# Editing a minibinder against acylphosphatase

The target is an acylphosphatase from Saccharospirillaceae.

Target sequence: MLCMKAWVYGKVQGVGYRMYCRKRARELGVAGYAQNLPDGRVEVLMYGEEDALSAMIDSLHEGPRFSQVLGVDVERVSTGETPPQGFMTG

Starting binder sequence: MKKKSKSKPEIDPAAERELLIQLNKLVSKNPKYAKEFDRLVKRLSRIRKKYRRKTKGPGIVERKPSDFSEEEREVLEEFRELRRKVLQ

Modelled complex:
């Protein structure tokens, strides 16, 4: 299990991006969250198996219909003491 | 001004990312330029999807100056010109 954080930029707010992330994460067994940031990016926390996270990152680059993803910045992070359970949208 | 590649600074991937984030924020506050920004965003998104490699493992791959195609560099210059117009 790995924990990664991603920042997605482009036309990614107001286009169903966070719900897309939740759906893909649940399909892949990835826990975490997706949250809109004030600067127009979407912040995505991802906790799961290595192959699942690779697929999730590929999904972040694709995005839902009507989104326009310009890039995805990814960083490995610590889970802290309690790993996330489930995937939430904020 | 004469356009020579020698007179331009080497592309800085972090600065180009900040340009795109800043401009998205500026255009959201001043929708006069929204159409032009959306057109450029669609072009750049298509270019980047065309050249994107599939993600492998947990590794983080940071783009290098050499990873930027001439097509991408041209669109990024148009984004820089747009920023200048928005900031006038």
């Amino acid at each position: 299990m790995l924990c990664m954080k991603a920042w997605v930029y482009g036309k990614v707010q107001g286009v169903g991006y966070r719900m897309y992330c939740r759906k893909r994460a649940r399909e892949l067994g990835v826990a975490g969250y997706a949250q809109n940031l004030p600067d127009g990016r979407v912040e995505v926390l991802m906790y799961g198996e290595e192959d699942a996270l690779s697929a999730m990152i590929d999904s972040l680059h694709e995005g839902p219909r009507f989104s326009q993803v310009l890039g995805v910045d990814v960083e490995r992070v610590s889970t802290g003491e309690t790993p996330p359970q489930g995937f939430m949208t904020g | 001004m004469k356009k020579k590649s020698k007179s331009k600074p080497e592309i800085d991937p972090a600065a180009e990312r900040e340009l795109l984030i800043q401009l998205n924020k500026l255009v959201s506050k001043n929708p006069k330029y929204a159409k032009e920004f959306d057109r450029l965003v669609k072009r750049l998104s298509r270019i980047r999807k065309k050249y994107r490699r599939k993600t492998k493992g947990p590794g983080i791959v940071e783009r290098k100056p050499s990873d930027f195609s001439e097509e991408e560099r041209e669109v990024l210059e148009e984004f820089r010109e747009l920023r200048r117009k928005v900031l006038q």

Every structure and binding effect we discuss is a computed prediction, and none has been measured.

1. We begin with the binder edits K42L and I60F, after which predicted binding is weaker than for the starting design. In helix 2, K42 rests against target Q68, which leucine only grazes. In the loop, I60 lies against target V74 and E75, while phenylalanine meets V74 and D73. Binder K49 also loses its hydrogen bond to the backbone of target E62. Either edit could be responsible, and the start remains the running best.

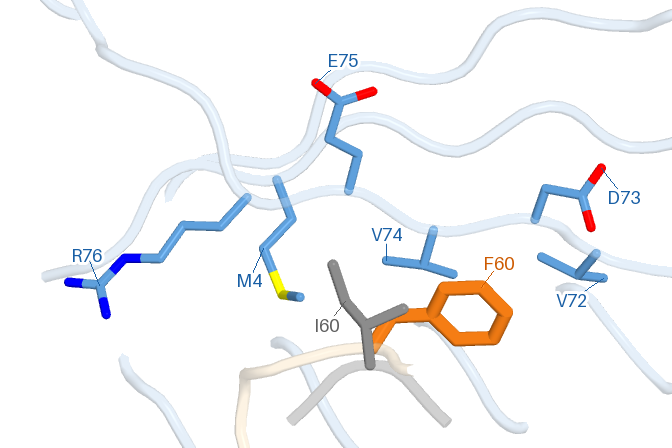
I60F near target D73, V74 and E75, with the old side chain gray, the new one orange and target residues blue. Only one of the repeated predictions is pictured each time, with dashes for its possible hydrogen bonds; the text counts only contacts that most of the models share.

2. Next come I21Y and R52H, which are predicted to weaken affinity greatly. Binder I21, in helix 1, nestles against target Y9, D39 and R41. Binder R52, in the loop, forms a salt bridge with target D58 and leans on target H61. Tyrosine may be too bulky, and histidine too short and weakly charged, but this candidate cannot be placed reliably on the target, so those remain guesses.

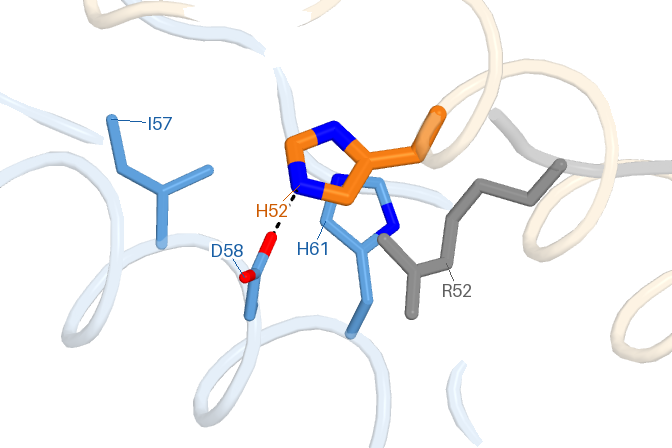
R52H beside target I57, D58 and H61.

3. Set the loop edits R52Y and K56V against the running best, and the predicted advantage goes to the running best. Tyrosine keeps the contact with target H61, but replaces the salt bridge to target D58 with a hydrogen bond. Valine just brushes that aspartate, where binder K56 has no lasting contact. Losing positive charge near an acidic residue is a plausible cost of either edit.

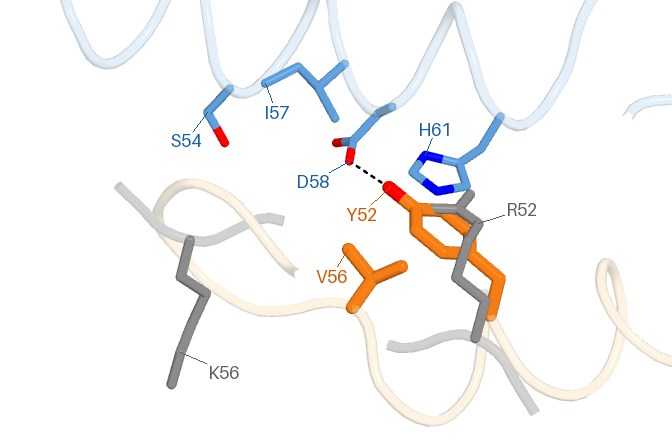
R52Y and K56V with target S54, I57, D58 and H61.

4. After D38E and L44Y, both in helix 2, modelled binding is much weaker. Yet glutamate preserves the salt bridge to target K11, and tyrosine sits against target L70 as leucine does. The losses appear elsewhere: binder K49 gives up its hydrogen bond to the backbone of target E62, and binder I60 leaves target V74. Perhaps the added bulk shifts how the helix sits, though we cannot assign that to either edit.

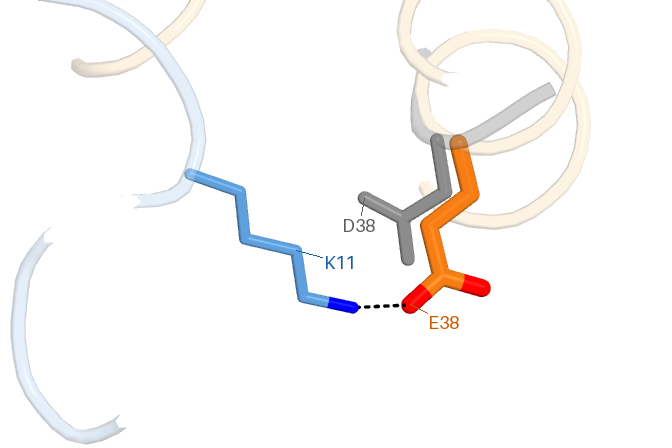
D38E next to target K11.

5. K54F, a single loop edit, is expected to lower affinity. The lysine makes only glancing contact with target D58, and phenylalanine finds no steady partner. The hydrogen bond from binder K49 to target E62 goes again, as does the contact of binder P58 with target E50. The lysine may help through longer-range attraction to this acidic surface, or by influencing the loop's shape.

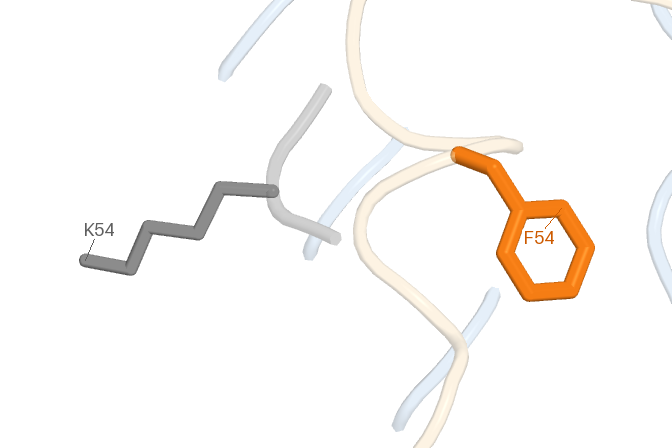
K54F, with the old binder laid onto the new pose and no target residue near enough to draw.

6. Comparing S45V plus T55L with the running best, the prediction favors the running best. Binder S45, in helix 2, hydrogen-bonds to target Q68 and the backbone of target V69; valine instead touches target L70. Binder T55, in the loop, hydrogen-bonds to target D58 and lies against target S54 and I57; leucine keeps only I57. Binder K49 loses its backbone bond too. Both edits remove a hydroxyl, and nonpolar contact apparently fails to compensate.

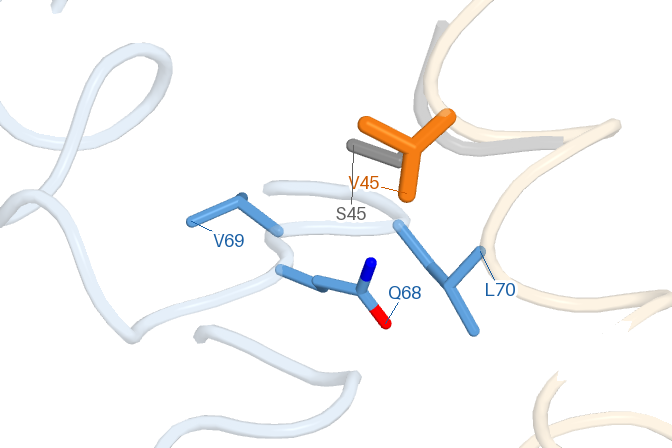
S45V among target Q68, V69 and L70.

7. With I21T and S45T, computed binding is far weaker. No dependable bound arrangement emerges, so we have no new contacts to read. At binder position 21, threonine offers less nonpolar surface to target Y9, D39 and R41. At binder position 45, it keeps the hydroxyl but adds a methyl that might crowd the backbone of target V69. We still hold the starting design.

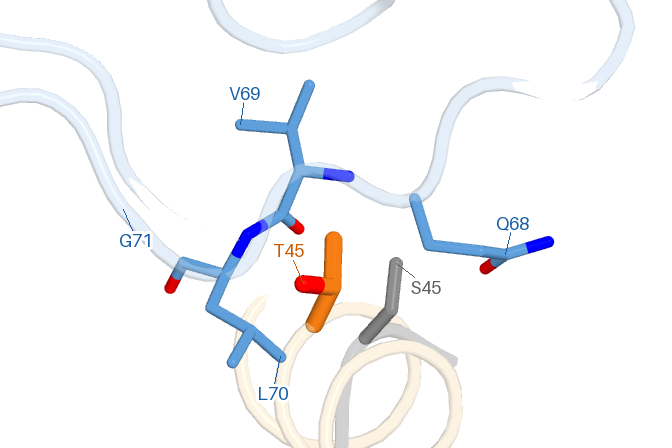
S45T laid onto the earlier design's pose, near target Q68, V69, L70 and G71.

8. Now take V41A, in helix 2: it improves predicted affinity. Valine touches target K11, Q68 and L70, while alanine here keeps only L70. Meanwhile, binder I60 trades target E75 for M4, and binder P58 leaves target E50. These contacts do not obviously explain the gain, but a smaller side chain may let the helix settle more comfortably. We carry V41A forward.

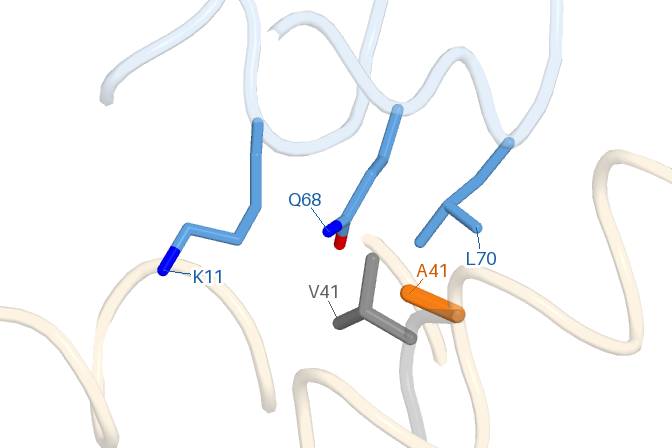
V41A facing target K11, Q68 and L70.

9. For P9S and K25V versus the running best, the computed advantage goes to the candidate. Binder position 9, in a loop, has no steady target contact before or after. In helix 1, K25 only skims target D39, whereas valine settles against it. That makes K25V the likelier contributor, although neither edit is tested alone. Both join the running best.

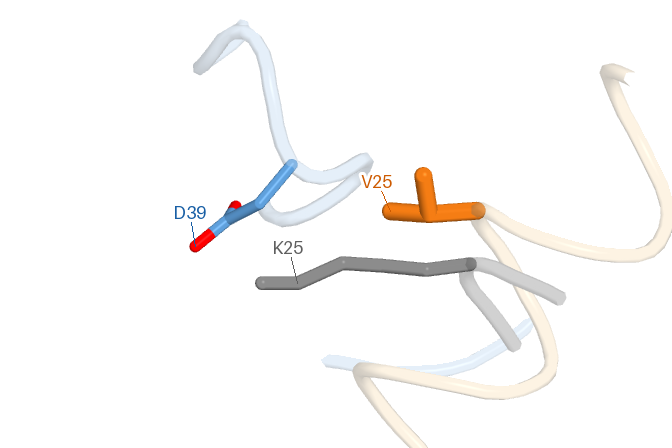
K25V beside target D39.

10. Binding after K49D is predicted to be much weaker. In the running best, this helix 2 lysine lies against target E62, forms a salt bridge with it and hydrogen-bonds to its backbone. Aspartate loses all of that, probably because it is short and brings a negative charge toward a glutamate. Binder K42 also leaves target Q68. New hydrogen bonds from binder R48 and R52 to target Y9 and H61, respectively, do not compensate.

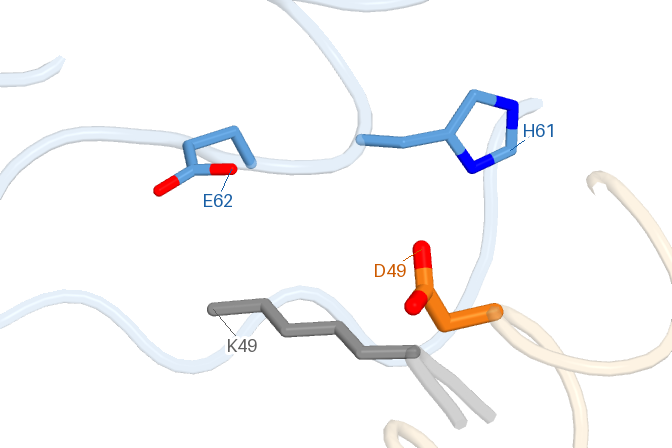
K49D near target H61 and E62.

11. R17A with R52Q sharply reduces modelled affinity. Binder R17, in helix 1, contacts target Y9 and forms a salt bridge with target D73; alanine keeps only Y9. Glutamine at binder position 52 stays against target H61, but offers target D58 a hydrogen bond in place of a salt bridge. Charge pairing seems valuable, though we cannot divide the cost between the edits.

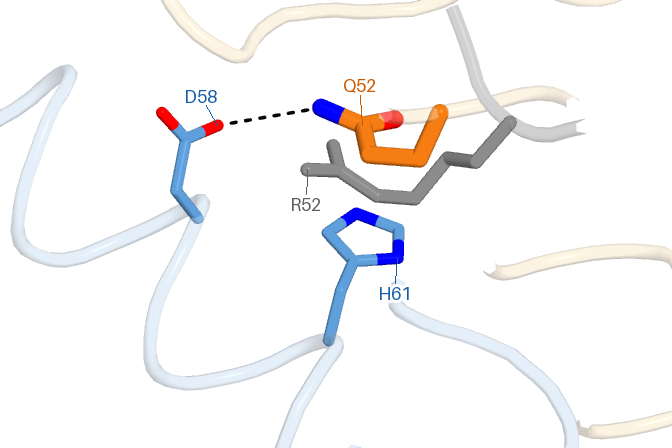
R52Q with target D58 and H61.

12. Between R48Q and the running best, predicted binding favors the running best. In helix 2, arginine hydrogen-bonds to the backbone of target L70. Glutamine keeps that bond and also rests against the leucine, while binder R52 gains a hydrogen bond to target H61. The contacts do not explain the decline; the lost positive charge may matter.

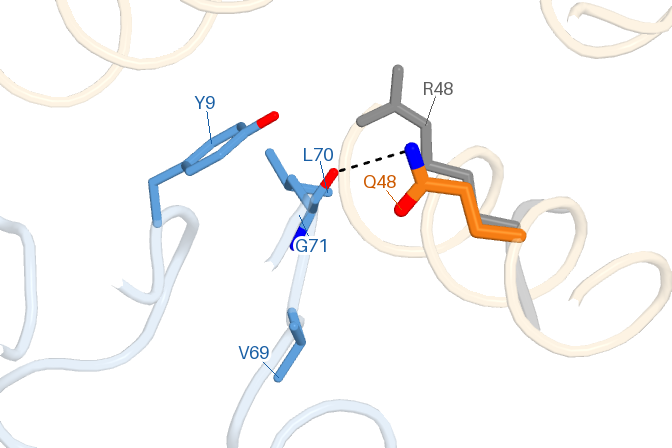
R48Q among target Y9, V69, L70 and G71.

13. After I21M and V25S, in helix 1, expected binding is far weaker. Methionine retains isoleucine's partners, target Y9, D39 and R41, but serine lets go of D39. Binder R17 now approaches the like-charged target R41. Binder D38 and K42 lose packing against target K11 and Q68, respectively, while binder A41 moves from target L70 to Q68 and binder N24 gains contact with target G10. The pair seems to disturb the seating of both helices.

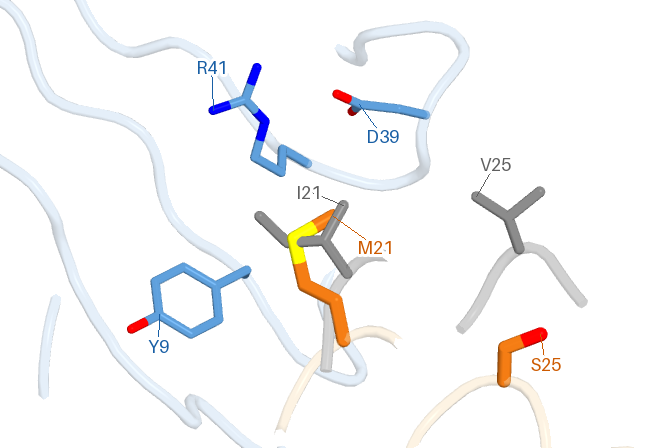
I21M and V25S near target Y9, D39 and R41.

14. E10D leaves predicted affinity about where it is. Neither acid at this binder loop position makes a lasting contact with the target, and the charge is unchanged. Binder R52 gains a hydrogen bond to target H61, without evident benefit. We keep E10.

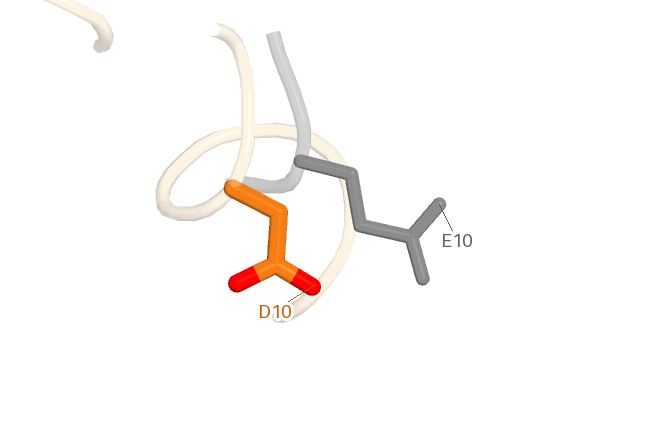
E10D, with no target residue close enough to show.

15. Weigh F37Y and L44Y against the running best, and the candidate has the predicted advantage. Both helix 2 positions keep their partners, target K11 and L70 respectively, while binder A41 shifts from target L70 to Q68. Recall that L44Y fares badly in candidate 4, alongside D38E and with valine at binder position 41. Alanine may now leave room for the ring, or the different companion edit may account for the reversal. Both tyrosines are carried forward.

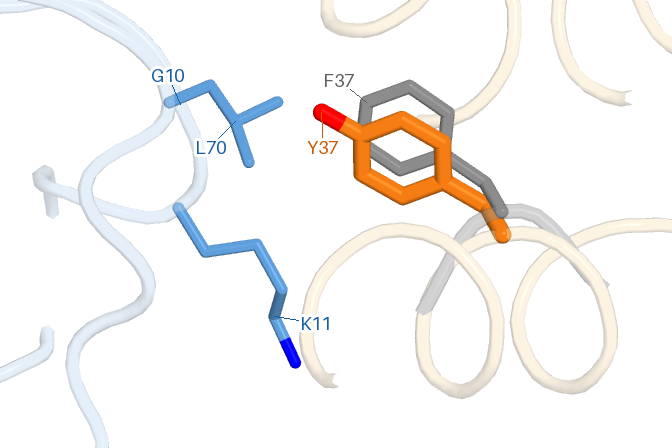
F37Y near target G10, K11 and L70.

16. With I21M alone, computed binding is weaker. Methionine still meets target Y9 and R41 but loses D39. Binder A41 swings from target Q68 back to L70, which binder R48 also presses against. Branched isoleucine probably fills this patch better than flexible methionine. The larger drop in candidate 13 suggests an added cost from V25S, although the backgrounds differ.

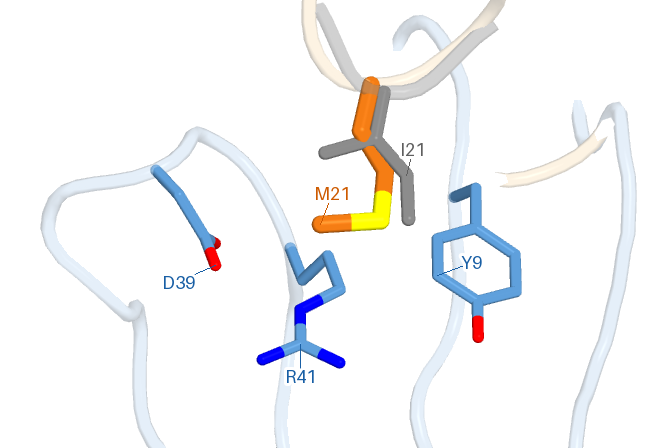
I21M against target Y9, D39 and R41.

17. N24R and V86I leave modelled affinity essentially unchanged. In helix 1, N24 hydrogen-bonds to the backbone of target G10, whereas arginine only brushes target G10 and K11. Binder position 86, in helix 3, has no steady contact either way. A new backbone hydrogen bond from binder T55 to target S54 may offset the loss. Neither edit is kept.

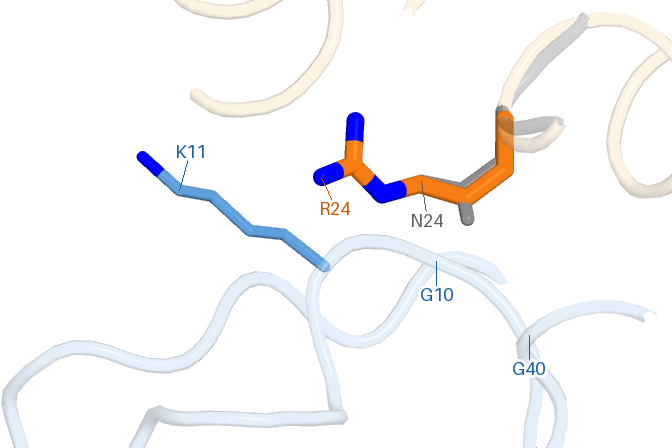
N24R beside target G10, K11 and G40.

18. K42M versus the running best is roughly a tie in predicted binding. Methionine lies against target Q68 just as the helix 2 lysine does, suggesting that a long side chain serves here without a charge. Binder S45 gains a hydrogen bond to target Q68, binder A41 regains target L70, and binder R48 switches its hydrogen bond from target L70 to H61. We keep K42.

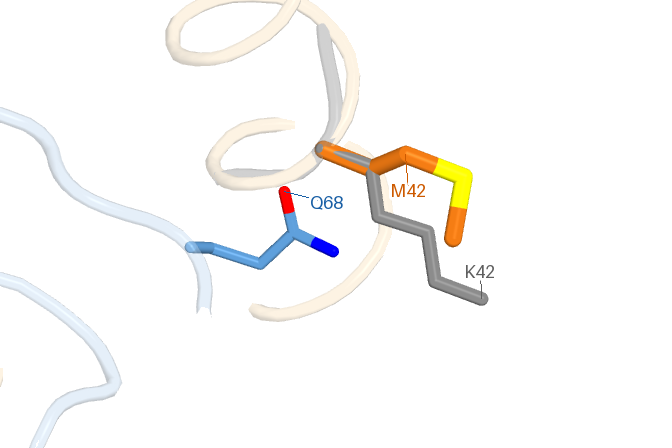
K42M next to target Q68.

The overall best is therefore candidate 15, carrying P9S, K25V, F37Y, V41A and L44Y. It is predicted to bind far better than the start, and its interface is modelled with confidence.

Final binder sequence: MKKKSKSKSEIDPAAERELLIQLNVLVSKNPKYAKEYDRLAKRYSRIRKKYRRKTKGPGIVERKPSDFSEEEREVLEEFRELRRKVLQ

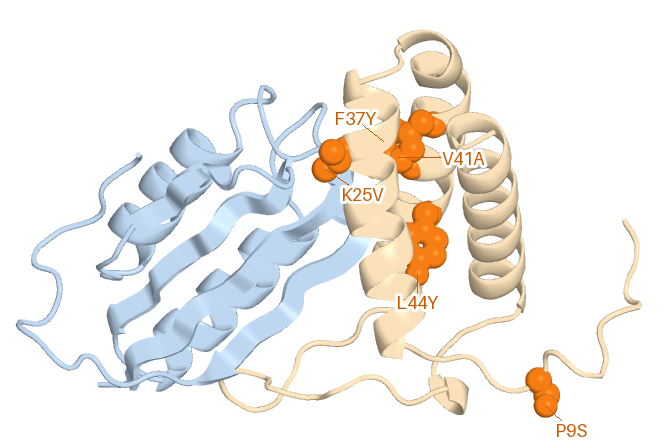
The whole final complex, with the target pale blue, the binder pale orange and side chains that differ from the start as orange spheres.

So what does this target want? Along binder helix 1, the predictions favor nonpolar side chains: L20 against target Y9 and L70, I21 against target Y9, D39 and R41, and V25 against target D39. Of these, only I21 is tested alone, and it is preferred to methionine.

Along helix 2, they favor a small alanine at binder position 41, with tyrosines at 37 and 44, supported as a pair, against target K11 and L70. Binder S45 supplies a small hydroxyl side chain for the backbone of target V69. Further on, binder I60 provides nonpolar contact with target M4, V74 and R76.

Around this packing, the predictions favor complementary charges: binder R17 with target D73, binder D38 with target K11, binder K49 with target E62, and binder R52 with target D58. The evidence is most direct for K49, since the others change only in paired edits. At binder position 48, arginine is preferred to glutamine beside the backbone of target L70.

The predictions tolerate the edits tried at binder positions 10, 24, 42 and 86. They argue against an acid at 49 or phenylalanine at 54 and, less directly, against removing the positive charges at 17 and 52 or trading the hydroxyls at 45 and 55 for nonpolar bulk.